The site on this bacterial ferredoxin posed a problem of mixed chemistry. Arginines and a lysine lay among aromatic rings, prolines and small polar residues, with acidic groups on an adjoining helix. A binder had to accommodate these charges while displacing water from the surface between them. The binder here was an antibody Fv, with residues numbered sequentially along each chain rather than by an antibody convention. All structures were predictions, and every effect on binding was judged from those models rather than measured.

Target sequence: MPEHPNKHIRAAIAYALDHGWTVRRAGPRAHTWGRLYCALRDRTGCARAVYSTPKNPEDHAKDIRRAVDRCPHHLL

Starting design: VH: QVQLVQSGAEVKKPGSSVKVSCKASGDTSDVSAFSWVRQAPGQGLEWMGGIDLILETTNYAPKFQDTVTITADKSTNTVYMEMRSLRSEDTAVYYCASDYQSDGSGIGMGPWGQGTLVTVSS VL: QSALTQPASVSGSPGQSITISCTGTSSNIGRFDEVSWYQQHPGKAPKLMIFDVSKRPSGVSNRFSGSKSGNTASLTISGLQVEDEADYYCSSVDDILDTEVFGGGTKLTVL

Folding the sequences together gives this model.
């Protein structure tokens, strides 16, 4: 799977994976690199878009980390 | 500000193809992706697909996967949508839209081109 | 039939607030914050009013706000003006249909 071109976003993706999230590349919309999904198996789980070229990649990376930290499903 | 200007209206026969262009001008430094959306007369919006100029990938809605090809010419900031095997139900206004970003986290579709009417009739 | 359900029409008087609903499922609005709203005047291209549920593009009045709860997204227009009369469409990513999906549209009339 090709890595994200931005180093800050790569680190945030790795953080999500270390916390039991999975990544799905591709999918709908033109500007989305992929989507991160939490460990919850039903359709009430958290999902977060990862954009290919966000205007502020460091803020996008922080948003990803915050989504992981605030996810109520991390105990699964 | 980015402006998107599309090619002119077209009248086509069933079974033929059409190629619509969409040229971005103005401050294009942040434009990285385009989407194509159509609207049949008196109907709502339907997403067809898009192209990411940075990842060099295309995505299509499954309905259009076999009949639509989206390409780009980065040197002219122009995106193309070609639709083959046209049917009368493909009569619609075809819009291109570029990506819009706020500070850091979200992307929507806008600005939009003026639209290109494609009429398919025998 | 649209994947996202909107009322066919809503109306309000100048100065009032109105809300347009957009109901989907757990495969779209219930799962993802990739929710947008578009305004379309007759004969014109759509204009992005809201993205990521509640964010406004530069140049869009703060009279427009967005939110969601569960499977339903909402667009609220406060201080209604005659020029707000238009069609409004919601959209979301959908990971079962593998596409961006739109609501059927809502015609807002300002009386």
């Amino acid at each position: 799977m090709p890595e994200h071109p931005n180093k800050h976003i790569r680190a945030a993706i790795a953080y999500a994976l270390d916390h039991g999230w999975t990544v799905r590349r591709a999918g709908p919309r033109a500007h989305t690199w992929g989507r991160l999904y939490c460990a919850l198996r039903d359709r009430t789980g958290c999902a977060r878009a990862v954009y290919s070229t966000p205007k502020n990649p460091e803020d996008h990376a922080k948003d990803i980390r915050r989504a992981v930290d605030r996810c109520p499903h991390h105990l699964l | 500000q980015v402006q998107l200007v599309q090619s002119g209206a077209e009248v086509k026969k069933p079974g033929s193809s059409v190629k619509v262009s969409c040229k971005a001008s103005g401050d294009t430094s942040d434009v990285s992706a385009f989407s194509w959306v159509r609207q049949a007369p008196g109907q709502g919006l339907e997403w067809m697909g898009g192209i990411d100029l940075i990842l060099e990938t295309t995505n299509y809605a499954p309905k259009f996967q076999d009949t639509v090809t989206i390409t780009a010419d980065k040197s002219t900031n122009t995106v193309y949508m070609e639709m083959r095997s046209l049917r009368s139900e493909d009569t619609a206004v075809y819009y291109c839209a570029s990506d819009y970003q706020s500070d850091g986290s979200g992307i929507g579709m806008g600005p939009w081109g003026q639209g290109t009417l494609v009429t398919v009739s025998s | 039939q649209s994947a996202l359900t909107q009322p066919a029409s809503v109306s309000g008087s100048p100065g009032q607030s109105i809300t347009i609903s957009c109901t989907g499922t757990s495969s779209n609005i219930g799962r993802f914050d990739e929710v947008s709203w578009y305004q379309q005047h007759p004969g014109k291209a759509p204009k992005l009013m809201i993205f990521d549920v509640s964010k406004r593009p530069s140049g869009v009045s703060n009279r427009f706000s967005g939110s969601k709860s569960g499977n339903t997204a909402s667009l609220t227009i406060s201080g209604l003006q005659v020029e707000d009369e238009a069609d409004y469409y919601c959209s979301s990513v959908d990971d079962i249909l593998d596409t961006e999906v739109f609501g059927g549209g809502t015609k807002l009339t300002v009386l």

In the starting model, the light chain faced target R29, R35, Y37 and R43, largely with acidic and hydrophobic side chains. The heavy chain covered target A30, H31 and the stretch from Y51 to K55, and reached the helix bearing D59 and D63. Each design made one change to the running best, which was initially the starting design.

## Design 1: light S27

Light S27->W, in CDR-L1, was predicted to be deleterious and was not kept. The serine had only grazed target R43, whereas the indole lay against it. However, light D95 lost its salt bridge to R43 and engaged target R24 and Y37 instead, while light E34 lost contact with target A49. The new packing apparently did not repay this rearrangement.

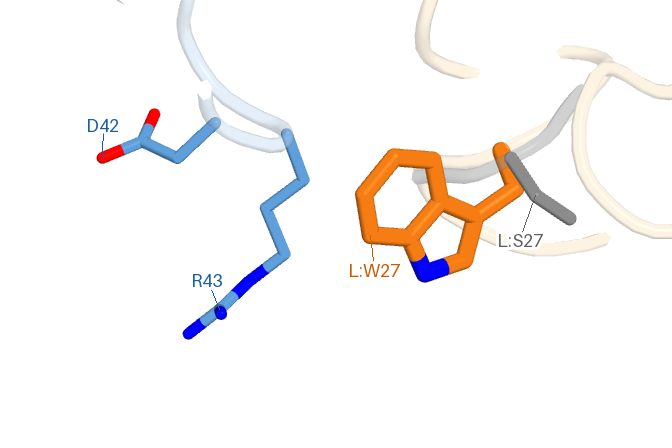
Light S27->W beside target D42 and R43, with the old side chain in gray, the new one in orange and target residues in blue. The close-ups each come from a single predicted structure, whose polar contacts are dashed; only those that persist from model to model count as bonds in the text.

## Design 2: heavy S105

Heavy S105->R, in CDR-H3, was predicted to be neutral, so serine stayed. Its hydrogen bond to target D63 gave way to salt bridges with both D59 and D63, but the arginine also approached target R66. That repulsion, together with the cost of ordering a long side chain, may have cancelled the attraction.

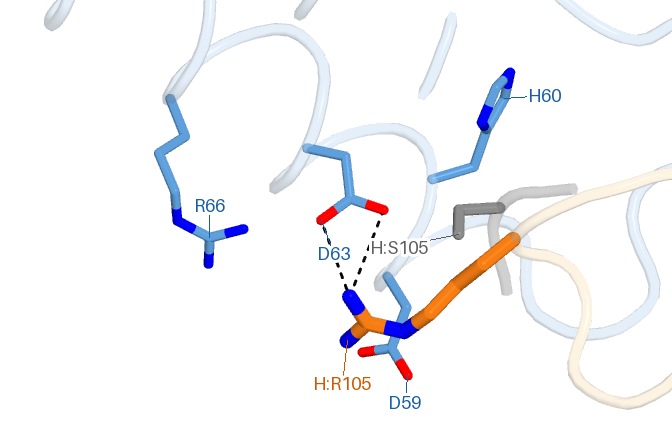
Heavy S105->R with target D59, H60, D63 and R66.

## Design 3: heavy S35

With heavy S35->L, in CDR-H1, the modelled interface deteriorated, and the change was dropped. The serine had sat at the edge of contact with target A30; the leucine made no consistent contact with the target. Light E34 also stopped packing against target R29, suggesting that the added bulk disturbed the surrounding loops.

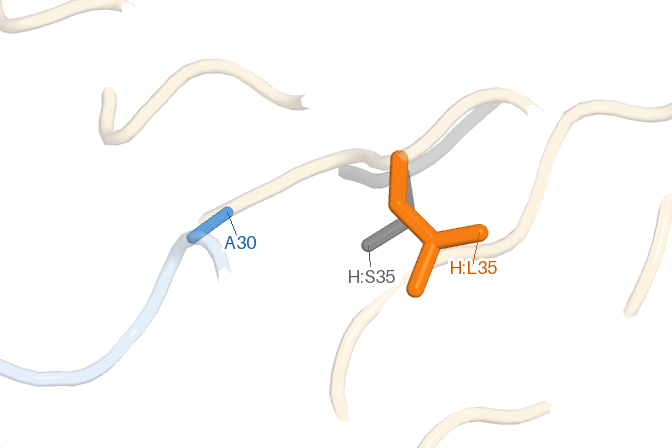
Heavy S35->L near target A30.

## Design 4: heavy A33

Heavy A33->P, also in CDR-H1, produced a large predicted loss and was discarded. The alanine had rested against target A30 and H31, but the proline variant could not be placed reliably on the target. Proline removes a backbone NH and restricts backbone angles, either of which could have distorted this closely fitting segment.

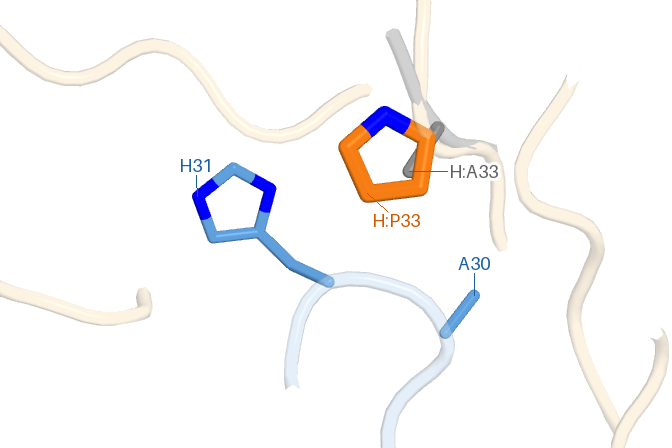
Heavy A33->P with target A30 and H31.

## Design 5: light E34

The modelled interface deteriorated with light E34->D, in CDR-L1, and glutamate was retained. The glutamate had formed salt bridges with target R29 and R35 and touched A49. Aspartate, one methylene shorter, still contacted R29 but made neither bridge. Light D95 picked up a salt bridge to R35, yet the heavy chain lost contacts with R29. The charge apparently needed the longer side chain to reach its partners.

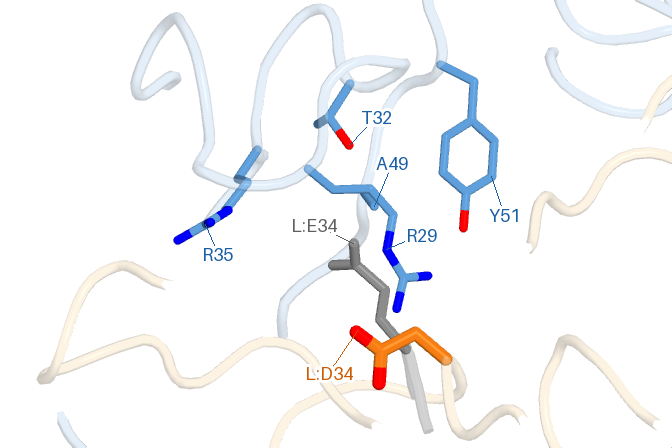
Light E34->D among target R29, T32, R35, A49 and Y51.

## Design 6: light E34

Light E34->S was predicted to be strongly deleterious and was not adopted. Serine offered target R29 and R35 neither the charge nor the reach of glutamate, and no dependable binding arrangement emerged. Read alongside the aspartate variant, this suggested that both properties mattered: shortening the acid was costly, and removing it was costlier.

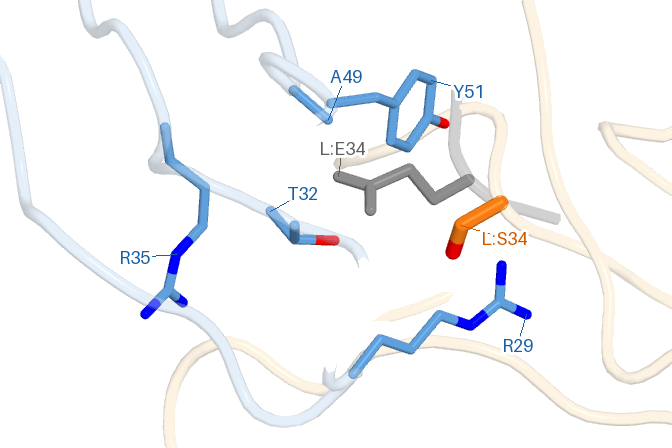
Light E34->S among target R29, T32, R35, A49 and Y51.

## Design 7: light V93

A large predicted loss followed light V93->L, in CDR-L3, so valine remained. It had nestled against target P28, R29 and R35, whereas with leucine the position of the antibody became uncertain. Both residues are hydrophobic, which pointed to shape: leucine is longer and branches farther from the backbone, and it may have crowded the two arginines.

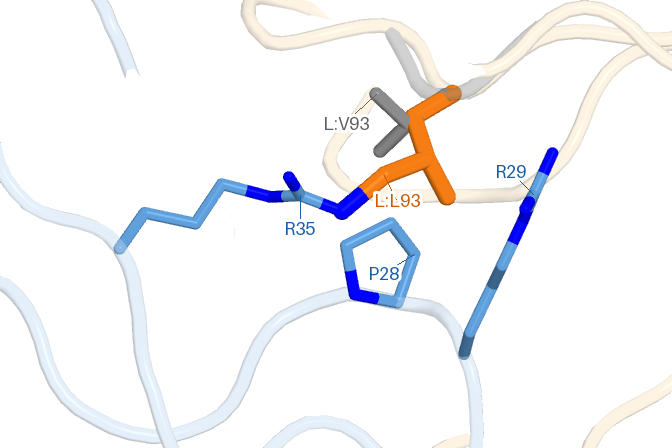
Light V93->L with target P28, R29 and R35.

## Design 8: light D95

Light D95->E, in CDR-L3, was predicted to be deleterious and was set aside. The aspartate had formed a salt bridge with target R43, but glutamate merely brushed R43 and Y37. Light E34 also lost its packing against target R29. Here the extra methylene seemed to carry the carboxylate out of position, so preserving the charge did not preserve the pairing.

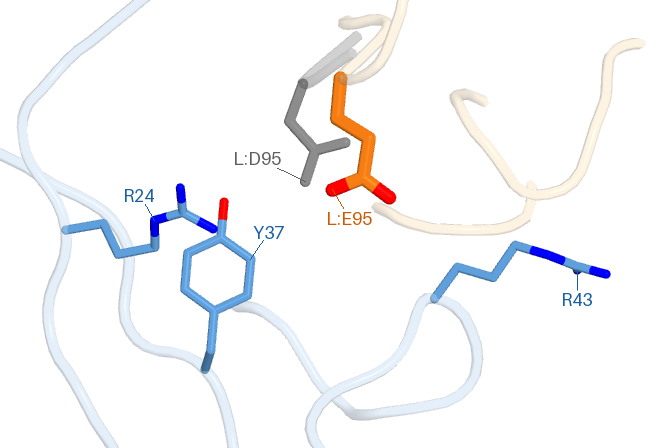
Light D95->E with target R24, Y37 and R43.

## Design 9: light D98

Light D98->W, in CDR-L3, was predicted to be beneficial and became the running best. The aspartate had made only marginal contact with target G27 and P28. Tryptophan lay against both and extended to target R24 and R35. An indole suits such a surface, since its flat face can cover proline and glycine and interact favorably with arginine, and this probably explained the gain.

Elsewhere, light D95 gained a hydrogen bond to target Y37 and heavy L55 reached target P5. Some contacts were lost, including the hydrogen bond from heavy N59 to the backbone of target R29.

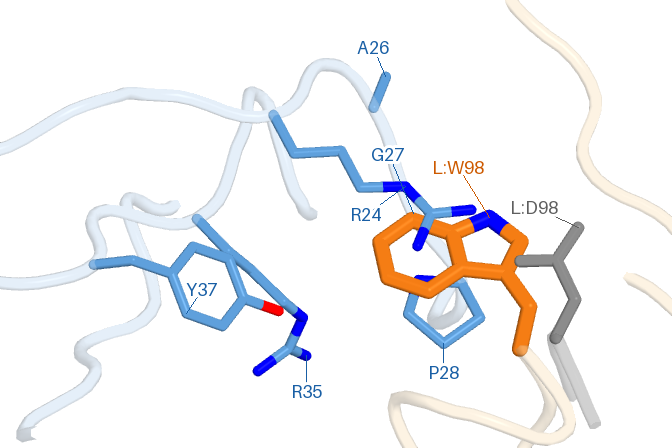
Light D98->W with target R24, A26, G27, P28, R35 and Y37.

## Design 10: light T99

Light T99->N, in CDR-L3, gave a predicted loss against the new running best and was not carried forward. Both side chains only skimmed target P28. Heavy D52 and N59 gained hydrogen bonds to the target backbone, while heavy L55 lost target P5. These contacts did not clearly explain the result.

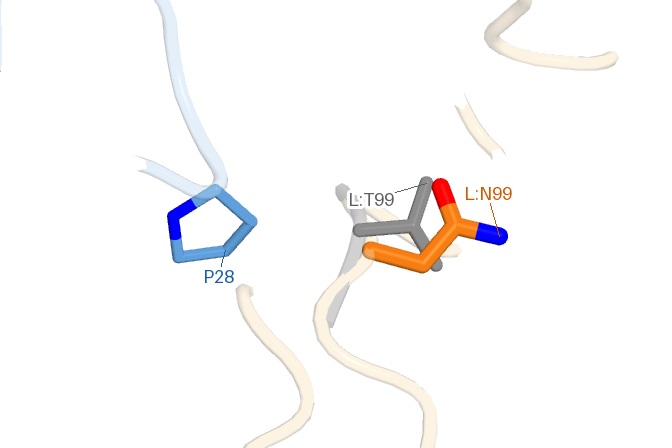
Light T99->N near target P28.

## Design 11: light R31

The modelled interface deteriorated after light R31->G, in CDR-L1, and arginine was kept. It had lain along target Y37 and R43 and hydrogen-bonded to the backbone of D42 and G45. Glycine made no lasting contact, and new contacts elsewhere did not compensate. Although an arginine beside target R43 might have seemed unfavorable, its packing and hydrogen bonds apparently outweighed any repulsion.

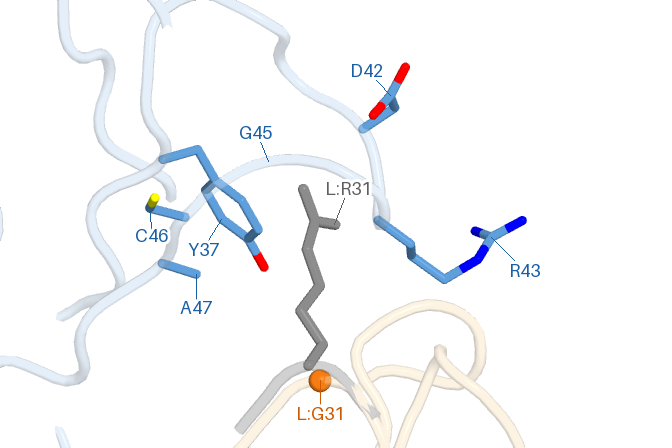
Light R31->G with target Y37, D42, R43, G45, C46 and A47.

## Design 12: heavy Q101

Heavy Q101->K, in CDR-H3, yielded a predicted gain and joined light W98 in the running best. Glutamine had hydrogen-bonded to the backbone of target T53 and K55 and packed against P54 and K55. Lysine kept the T53 backbone bond and the K55 packing, gave up the rest, and added packing and a side-chain hydrogen bond with T53. Heavy G104 also gained a backbone-to-backbone hydrogen bond with target N56. Because the lysine formed no salt bridge, the benefit probably came from a closer fit to this target loop.

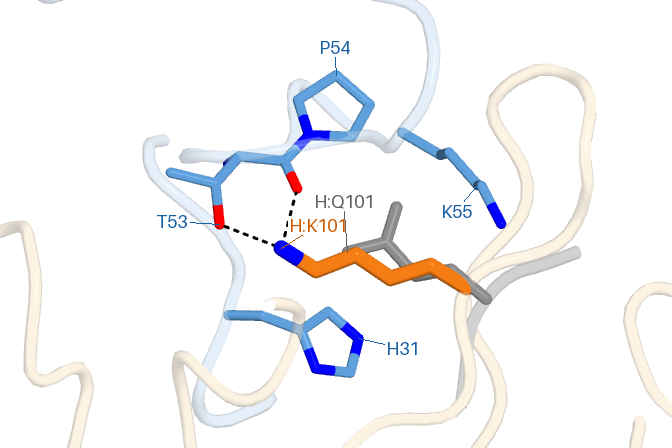
Heavy Q101->K with target H31, T53, P54 and K55.

## Design 13: light F32

Light F32->W, in CDR-L1, left the modelled interface about as good as before and was not adopted. Phenylalanine had contacted target R35 and A47, and the larger ring added Y37, R48 and A49. Light E34 gained contact with target Y51, but light V93 lost target R29. Wider coverage may thus have been offset by a looser fit nearby.

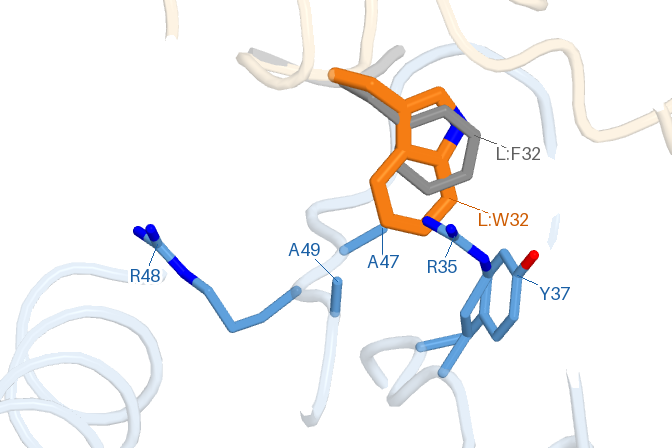
Light F32->W with target R35, Y37, A47, R48 and A49.

## Design 14: light D94

Light D94->N, in CDR-L3, was predicted to be severely deleterious and was discarded. The aspartate had scarcely reached target P28, yet the asparagine variant gave no reliable model of the complex. Direct contacts did not account for this. The carboxylate may have supported the shape of the loop or contributed to its attraction to this arginine-rich face.

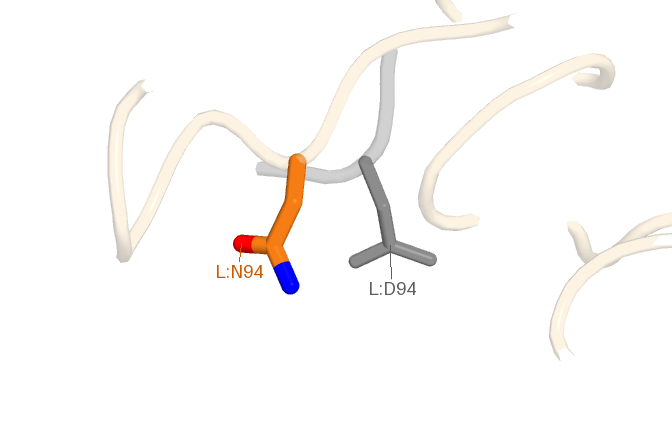
Light D94->N, with no target residue close enough to be drawn.

## Design 15: heavy L55

The predicted effect of heavy L55->I, in CDR-H2, was neutral, and leucine stayed. Both isomers rested against target P5, W33 and S52, with no contacts altered elsewhere. This patch appeared to accept a hydrophobic side chain of that size with either branching pattern.

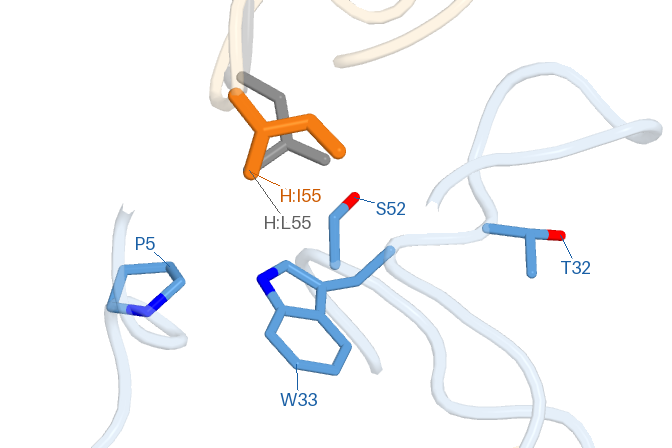
Heavy L55->I with target P5, T32, W33 and S52.

## Design 16: heavy G104

Heavy G104->D, in CDR-H3, brought no clear predicted gain or loss, leaving the running best unchanged. The backbone hydrogen bond between the glycine and target N56 disappeared, and the aspartate only just approached target D59. That bond therefore seemed dispensable, and the new acid may have been too peripheral to suffer much repulsion.

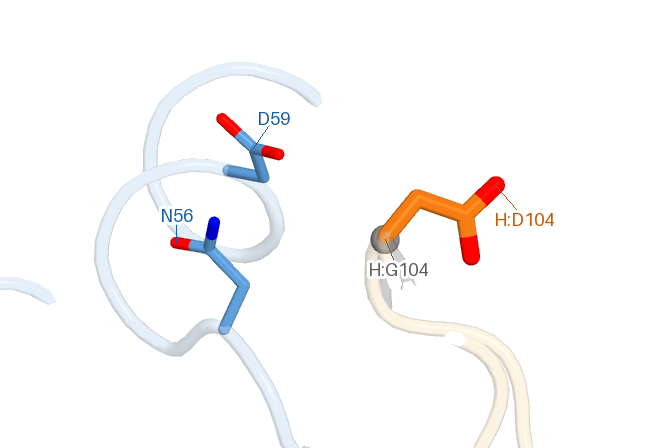
Heavy G104->D near target N56 and D59.

## Design 17: heavy D52

With heavy D52->E, in CDR-H2, the modelled interface deteriorated, and aspartate was retained. Glutamate preserved the hydrogen bond to target S52 and added packing against A30 and S52, so the contacts offered no obvious cause. The longer side chain may have been strained in reaching the same partner.

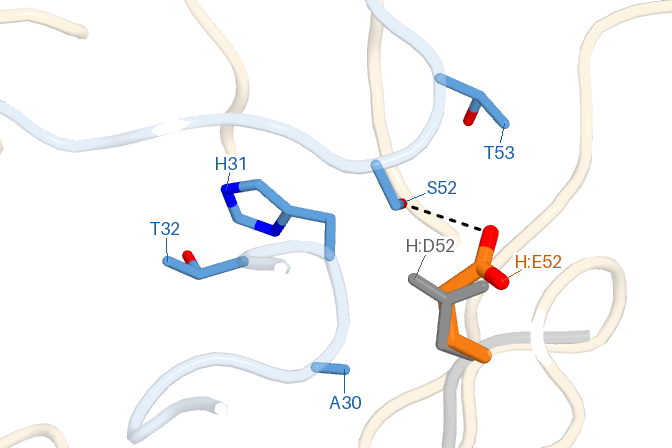
Heavy D52->E with target A30, H31, T32, S52 and T53.

## The final design

The best design overall was design 12, which carried light D98->W and heavy Q101->K. Its interface was modelled with confidence and was predicted to be greatly improved over the start.

Final sequence: VH: QVQLVQSGAEVKKPGSSVKVSCKASGDTSDVSAFSWVRQAPGQGLEWMGGIDLILETTNYAPKFQDTVTITADKSTNTVYMEMRSLRSEDTAVYYCASDYKSDGSGIGMGPWGQGTLVTVSS VL: QSALTQPASVSGSPGQSITISCTGTSSNIGRFDEVSWYQQHPGKAPKLMIFDVSKRPSGVSNRFSGSKSGNTASLTISGLQVEDEADYYCSSVDDILWTEVFGGGTKLTVL

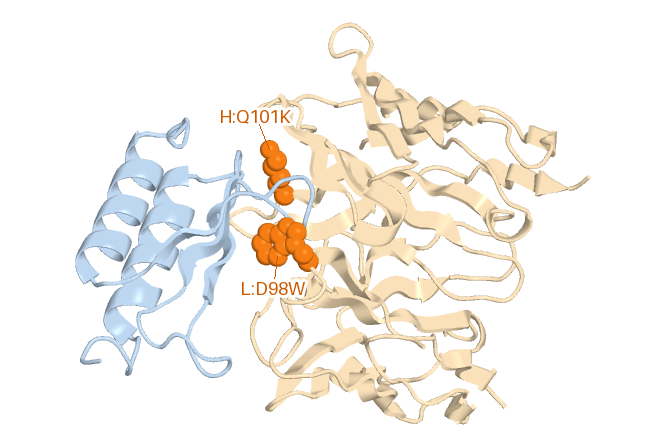
The whole final complex, with the target in pale blue, the binder in pale orange and the side chains that differ from the start as orange spheres.

On the arginine-rich face, the predictions favored acids of the appropriate length: glutamate at light 34 for target R29 and R35, and aspartate at light 95 for target R43. Light E100 also paired with R29, although it was never varied. Around these pairs, the models favored a compact valine at light 93, a tryptophan at light 98 over target G27 and P28, and an arginine at light 31 along target Y37. Either phenylalanine or tryptophan served at light 32.

On the heavy side, the predictions favored alanine at position 33 against target A30 and H31, aspartate at 52 for target S52, and lysine at 101 for target T53. Leucine or isoleucine at 55 suited target P5 and W33. Salt bridges from heavy 105 to the acidic helix offered no predicted advantage.

The models argued against proline at heavy 33, added bulk at heavy 35 or light 27 and 93, and changes in the length of the contacting acids. They also favored leaving light D94 and T99 in place, despite their slight contact with the target. Overall, the predictions favored a binder that kept its existing charge pairs aligned while covering the adjacent target loops more closely.